The starting design is a 63-residue minibinder that sits against a NUDIX hydrolase from Cytophagia, using two helices and the strands and loops that follow them.

Target: MQSEEILQKFGNKLRVRVCGICIQDDKVLLVNLRHVTRTGDLWCPPGGGMQVGETAPETLIREFEEETGLKIEVGEFMFVNEFTGNSLHAVELFFRVTILGGVLRKGYDPELAQQVLEDVAFLSFEEIHRFQQEELHNLFRYCSSLDELLAIRGYYQLKI

Starting design: VDEEVVEVDGEEFIDILKELYGDDYEDIMEMLLYALIANIKGELSAYDKKTGKIYQVDIDINQ

Predicted structure:
Amino acid sequence: MQSEEILQKFGNKLRVRVCGICIQDDKVLLVNLRHVTRTGDLWCPPGGGMQVGETAPETLIREFEEETGLKIEVGEFMFVNEFTGNSLHAVELFFRVTILGGVLRKGYDPELAQQVLEDVAFLSFEEIHRFQQEELHNLFRYCSSLDELLAIRGYYQLKI
Amino acid sequence: VDEEVVEVDGEEFIDILKELYGDDYEDIMEMLLYALIANIKGELSAYDKKTGKIYQVDIDINQ
Repeated sequence: MQSEEILQKFGNKLRVRVCGICIQDDKVLLVNLRHVTRTGDLWCPPGGGMQVGETAPETLIREFEEETGLKIEVGEFMFVNEFTGNSLHAVELFFRVTILGGVLRKGYDPELAQQVLEDVAFLSFEEIHRFQQEELHNLFRYCSSLDELLAIRGYYQLKI
Repeated sequence: VDEEVVEVDGEEFIDILKELYGDDYEDIMEMLLYALIANIKGELSAYDKKTGKIYQVDIDINQ
């Protein structure tokens, strides 16, 4: 078992991530994580892990500013995606967000020797459709248009 | 620099993350695990921009 050391060290805990769906001019705000997939990159909504003592909206506001430079208002809750498998357990909470201010820019952590976040952009669904599924967050398996994205509600389980 | 994929085991992958990210490696592993959950089907990847190498480890996430 090639990955047993990783699962022994990082498995056996519940993880909660908060993600923001941000729309401007019929485009979706996504961040690109370099070389985290088989095909190279992963485009996903901005967001991050909840910390003890921080609410889901507080987490999302902090992560959006860190990753994109934008100040946001957290709007309606949309949906949950839950994953379990081989001691990994994650719950992703998706909220609609709107921009209050700031200037869009790629996040940067000066303490990191190299950055994982490589880009931030508003992408149309035409642009999103040009990527392979391996390059996109799995939420795009639930929608193929902006209207379908904005209509996602409920509880989902993605298993491999 | 050409991107080269290097398959490693879990212990090697952790050591590589420590080399690439120092004391932040645990936070980076958390991000990579979320990427696996978000899209990746059974692998983690880490890029070393100095060498152009992509290190990959298979993760058996089926129970």

Helix 1 lies on the target's N-terminal helix, around Ile6 and Phe10. Helix 2 runs from that patch past target Val36 to Phe83 and Asn138. Strand 2 meets target His35, Arg38 and Gln114, and the binder's tail reaches target Asn86. All structures and binding outcomes here are computational estimates, and none has been measured. Each step modifies the template, meaning the best design so far.

## Step 1: binder Ile14

Once isoleucine 14 to valine is introduced, predicted binding weakens. In helix 1, Ile14 rests against target Glu5, Ile6 and Phe10. Valine is a carbon shorter and may underfill that patch, though the variant cannot be placed reliably enough to tell.

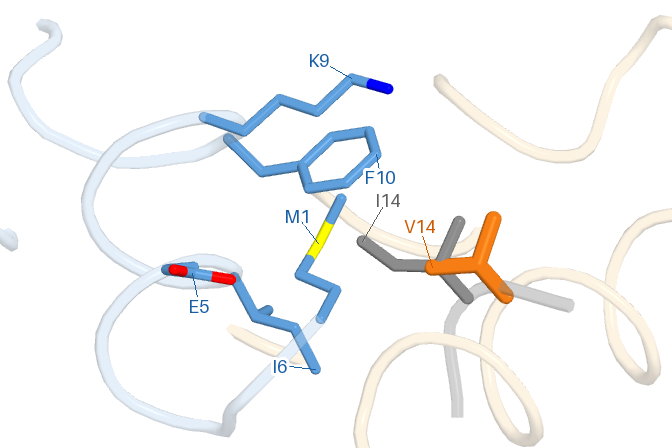
Isoleucine 14 to valine, with the old side chain gray, the new one orange, and target residues including Glu5, Ile6 and Phe10 blue. Throughout, dashed lines are the polar contacts of just the one model drawn; only those that persist from model to model count as bonds in the text.

## Step 2: binder Lys49

The lysine 49 to proline variant and the template are predicted to bind about equally. Proline keeps this loop against target Gln114 but loses the backbone hydrogen bond to it, apparently at little cost. Lysine stays.

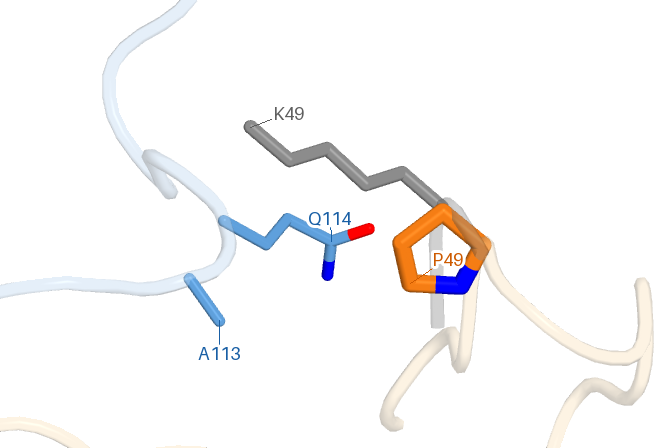
Lysine 49 to proline, beside target Ala113 and Gln114.

## Step 3: binder Phe13

The computed affinity of the phenylalanine 13 to histidine variant comes out behind the template's. Phe13, in helix 1, leans on target Ile6. The variant has no dependable placement, but a smaller, more polar ring plausibly suits that aliphatic neighbour less well.

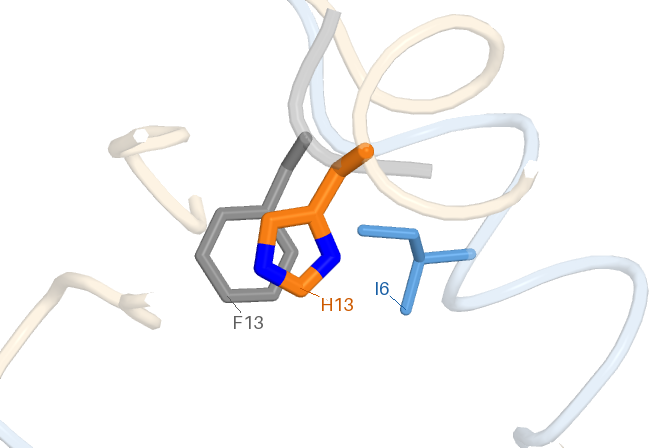
Phenylalanine 13 to histidine, beside target Ile6.

## Step 4: binder Ala35

With alanine 35 to proline, the design becomes a weaker predicted binder. Ala35 touches target Val36 from within helix 2. Proline lacks the amide hydrogen a helix needs and probably distorts it, although the resulting complex is uncertain.

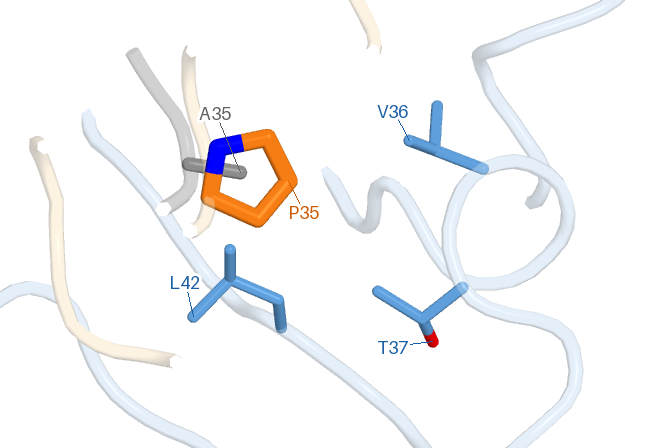
Alanine 35 to proline, near target Val36, Thr37 and Leu42.

## Step 5: binder Ile40

The isoleucine 40 to leucine variant is predicted to bind tighter than the template, and takes its place. Just beyond helix 2, Ile40 only grazes target Ile160, whereas leucine settles against Phe83, Leu158 and Ile160. Moving the branch outward seems to fit this hydrophobic cluster better. Nearby hydrogen bonds also shift, with the backbone of binder Ile37 now reaching target Asn138.

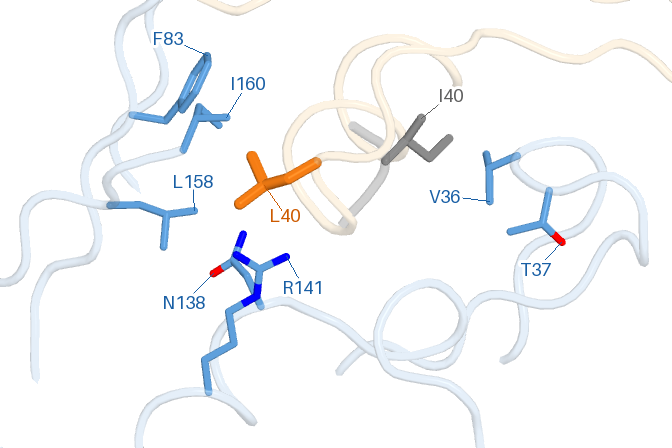
Isoleucine 40 to leucine, among target Phe83, Asn138, Leu158 and Ile160.

## Step 6: binder Ile61

Set against the template, the isoleucine 61 to leucine variant comes out about even in modelled affinity. Either side chain lies on target Phe83 and Ile160, so branching appears to matter little at this tail position. Isoleucine stays.

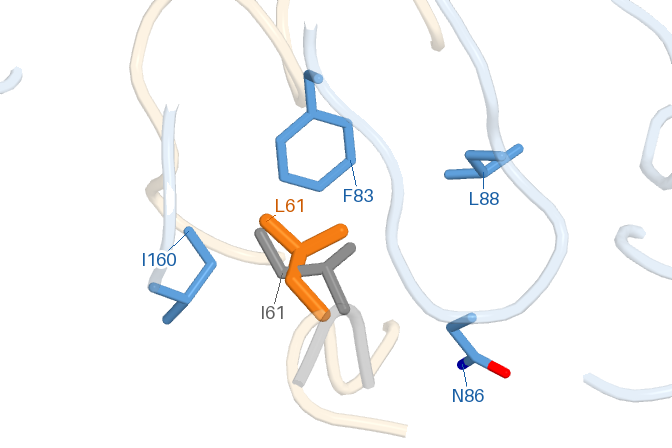
Isoleucine 61 to leucine, with target Phe83, Asn86, Leu88 and Ile160.

## Step 7: binder Asn62

Once asparagine 62 to serine is introduced, predicted binding tightens, and the replacement is kept. Asn62 only brushes target Asn86 and Ile160. Ser62 makes a main-chain hydrogen bond with the backbone of Asn86, and binder Gln63 gains one to the backbone of Ile160. The smaller residue may let the tail seat better, even as some bonds elsewhere lapse.

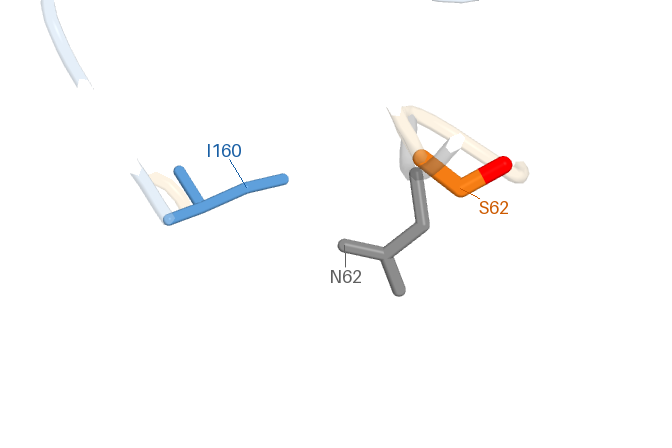
Asparagine 62 to serine, near target Ile160.

## Step 8: binder Tyr47

The tyrosine 47 to valine variant is expected to bind much as the template does. Valine preserves both the contact with target His35 and the bond from strand 2's backbone to target Gln114. The ring therefore looks dispensable, but tyrosine remains.

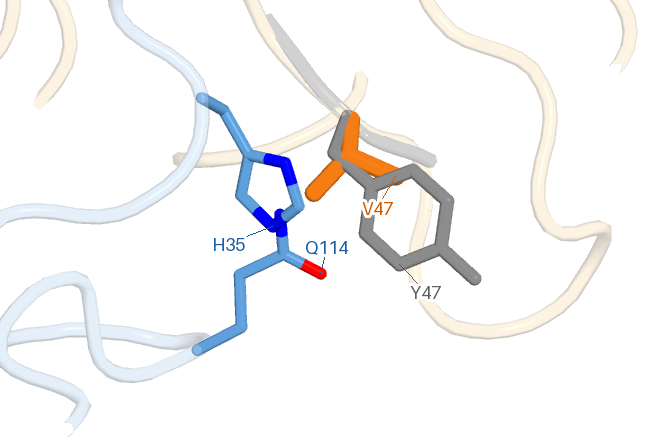
Tyrosine 47 to valine, with target His35 and Gln114.

## Step 9: binder Asp24

The predicted affinity of the aspartate 24 to lysine variant comes out ahead, making it the template. Asp24, in helix 2, touches target Leu112. Lysine keeps that contact, lies along target Glu111 and forms a salt bridge with it. Offering a positive charge to this acidic loop is the likely benefit.

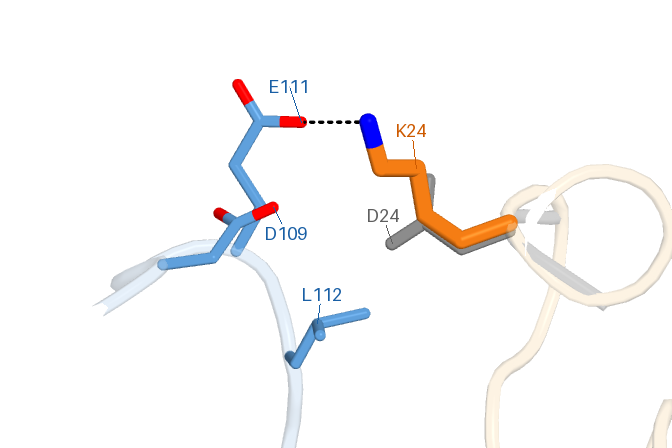
Aspartate 24 to lysine, beside target Asp109, Glu111 and Leu112.

## Step 10: binder Tyr34, Ile54 and Asp58

Once tyrosine 34 to glutamate, isoleucine 54 to arginine and aspartate 58 to glutamate are introduced together, modelled binding weakens. Tyr34 spreads from helix 2 across target Arg17, Leu33, Cys44 and His137, while glutamate retains only Arg17, adding a salt bridge. In strand 3, Arg54 gains hydrogen bonds to target His35 and Thr37, and Glu58 loses those to Met1 and Ser3. The new polar contacts may not repay the lost aromatic packing, but the effects are entangled.

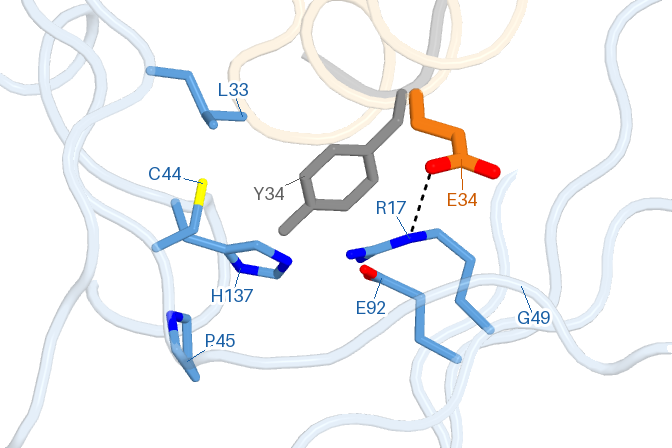
Tyrosine 34 to glutamate, among target Arg17, Leu33, Cys44 and His137.

## Step 11: binder Asp58

With aspartate 58 to glutamate alone, variant and template are predicted to bind about the same, so aspartate stays. The backbone bonds to target Met1 and Ser3 disappear again and seem expendable. The previous loss thus probably involves binder position 34, position 54 or the combination.

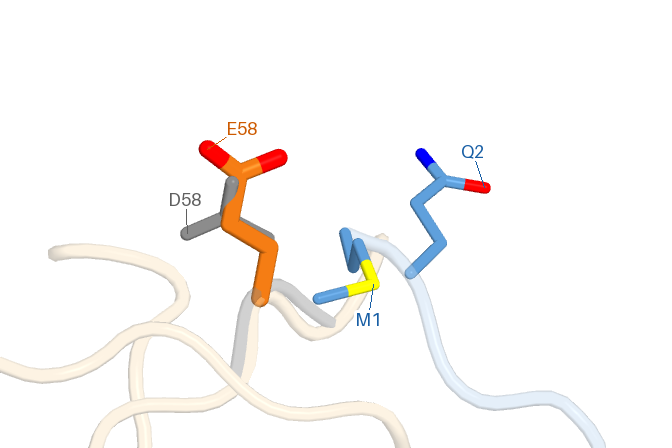
Aspartate 58 to glutamate, near target Met1 and Gln2.

## Step 12: binder Asn39, Ser45 and Tyr47

For asparagine 39 to tyrosine, serine 45 to isoleucine and tyrosine 47 to leucine together, computed affinity falls far behind. In the template, Asn39 bonds to the backbone of target Glu134, Ser45 nestles against target Val36 and Thr37 while bonding to the Arg38 backbone, and Tyr47 meets target His35 and Gln114. No trustworthy complex emerges for the variant. Since position 47 tolerates valine, added bulk at 39 or 45 is my suspicion, though neither is isolated.

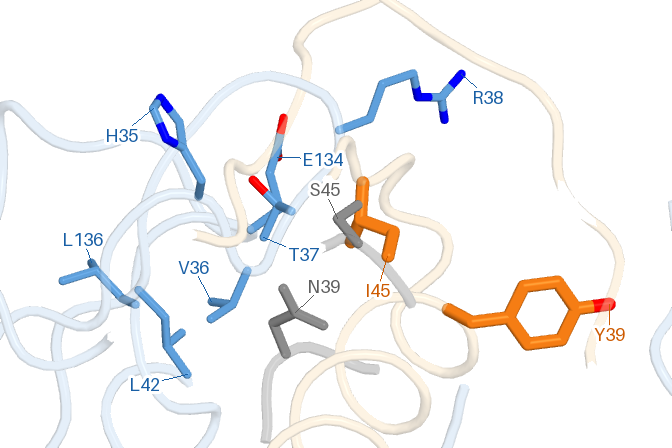
Asparagine 39 to tyrosine and serine 45 to isoleucine, overlaid on the earlier design's pose near target Val36, Thr37, Arg38 and Glu134.

## Step 13: binder Tyr25, Asn39 and Lys41

With tyrosine 25 to tryptophan, asparagine 39 to serine and lysine 41 to serine, the design becomes a tighter predicted binder, and all three carry forward. In helix 2, Trp25 rests on target Phe10, which tyrosine scarcely reaches. Ser39 stays against target Glu134 without the former hydrogen bond, and loop position 41 remains peripheral. The larger aromatic surface could explain the gain, but so could either serine.

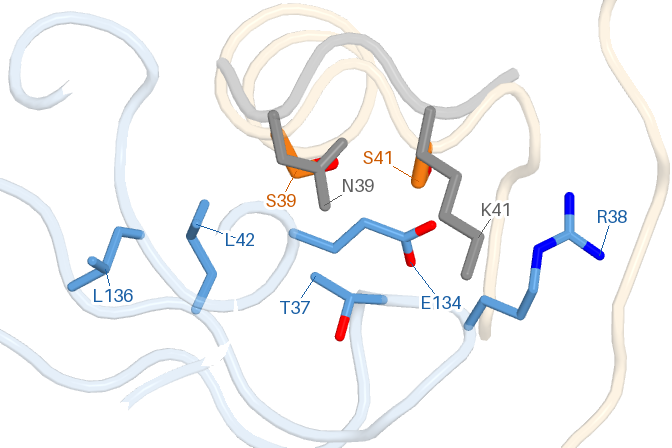
Asparagine 39 to serine and lysine 41 to serine, near target Arg38, Leu42 and Glu134.

## Step 14: binder Leu33

The leucine 33 to methionine variant binds about as well as the template in the prediction. From helix 2, methionine keeps target Phe10 and adds Arg15, but binder Phe13 and Met29 slip off target Ile6. Gains and losses may cancel, and leucine stays.

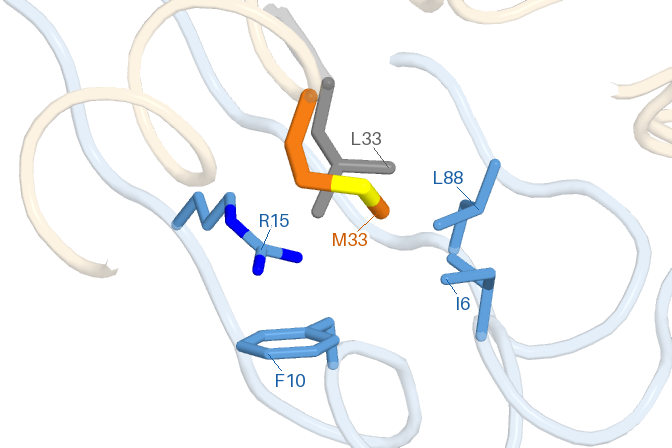
Leucine 33 to methionine, among target Ile6, Phe10, Arg15 and Leu88.

## Step 15: binder Gly10, Asp48 and Ser62

Combining glycine 10 to valine, aspartate 48 to glutamate and serine 62 to threonine puts modelled affinity behind the template's. Val10 gains a hold on target Ile6 from helix 1, while binder Phe13, Leu44 and Ile59 lose theirs. Glu48, in strand 2, gives up a faint contact with target Gln114, and Thr62 loses the backbone bond to target Asn86. Crowding around Ile6 and a loosened tail are both plausible causes.

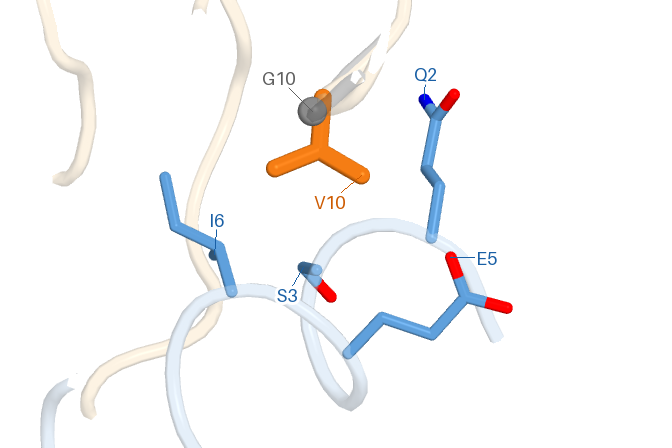
Glycine 10 to valine, beside target Gln2, Ser3, Glu5 and Ile6.

## Step 16: binder Tyr21

Once tyrosine 21 to arginine is introduced, predicted binding becomes far weaker. Tyr21, in helix 1, both lies against target Gln114 and hydrogen-bonds to it. A flexible, charged arginine probably cannot reproduce that arrangement, though the variant's position is too uncertain to inspect.

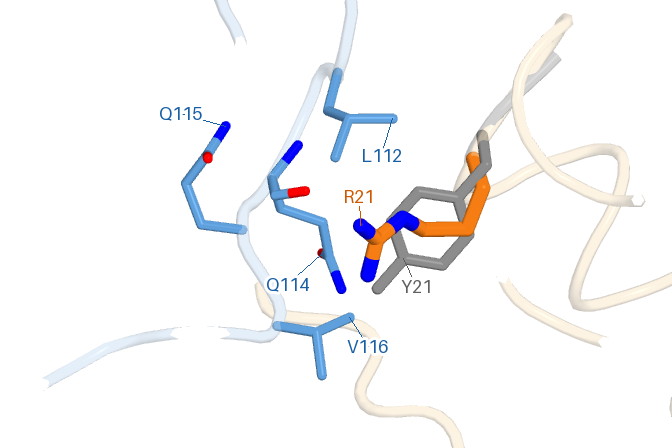
Tyrosine 21 to arginine, overlaid on the earlier design's pose near target Leu112, Gln114 and Val116.

## Step 17: binder Met29

The methionine 29 to tyrosine variant is predicted to bind more weakly than the template. Both residues reach target Ile6 and Phe10 from helix 2, so their own contacts do not explain the loss. Binder Phe13 leaves Ile6, but that also happens in step 14 without penalty.

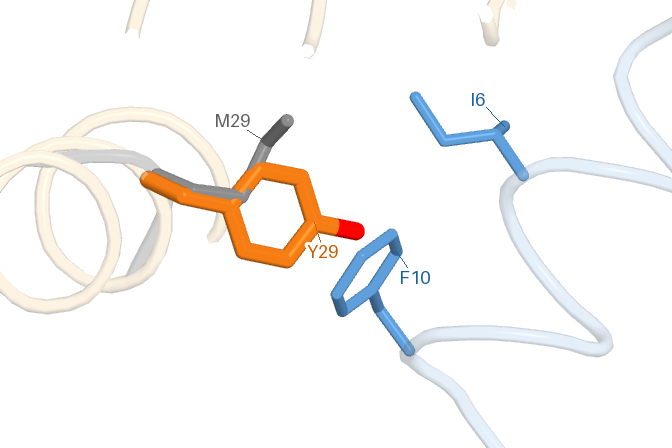
Methionine 29 to tyrosine, beside target Ile6 and Phe10.

## The resulting design

The best design is the template from step 13, predicted to bind far better than the start, with a confidently modelled interface. It carries aspartate 24 to lysine, tyrosine 25 to tryptophan, asparagine 39 to serine, isoleucine 40 to leucine, lysine 41 to serine and asparagine 62 to serine.

Final design: VDEEVVEVDGEEFIDILKELYGDKWEDIMEMLLYALIASLSGELSAYDKKTGKIYQVDIDISQ

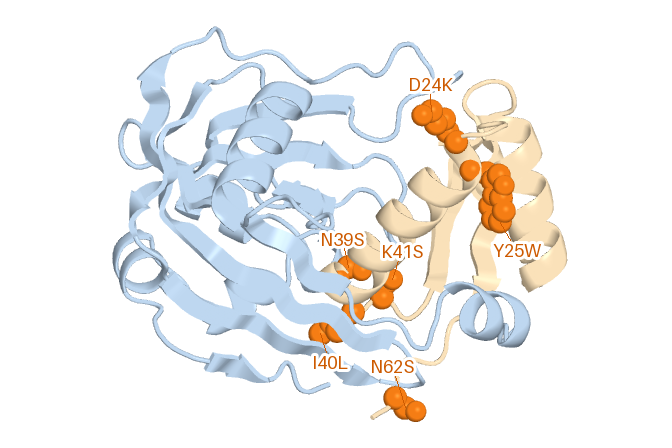
The final complex, with the target pale blue, the binder pale orange and side chains that differ from the start as orange spheres.

## What this target wants

The predictions favor well-fitted hydrophobic side chains on two target patches. Ile6 and Phe10 take binder Phe13, Ile14 and Met29, joined by Trp25, which is supported only in combination with Ser39 and Ser41. Target Phe83, Leu158 and Ile160 prefer leucine at binder position 40, with either isoleucine or leucine at 61.

Around these patches, the models favor binder Lys24 opposite target Glu111, binder Tyr21 against target Gln114, and a small Ser62 whose backbone pairs with target Asn86. Binder positions 33, 47, 49 and 58 tolerate the single replacements tried.

In the binder, the predictions argue against a shorter residue at 14, a more polar ring at 13, arginine at 21, tyrosine at 29 and proline at 35. More tentatively, since the evidence comes from combined replacements, they favor keeping the ring at 34 and avoiding extra bulk at 10, 39 and 45.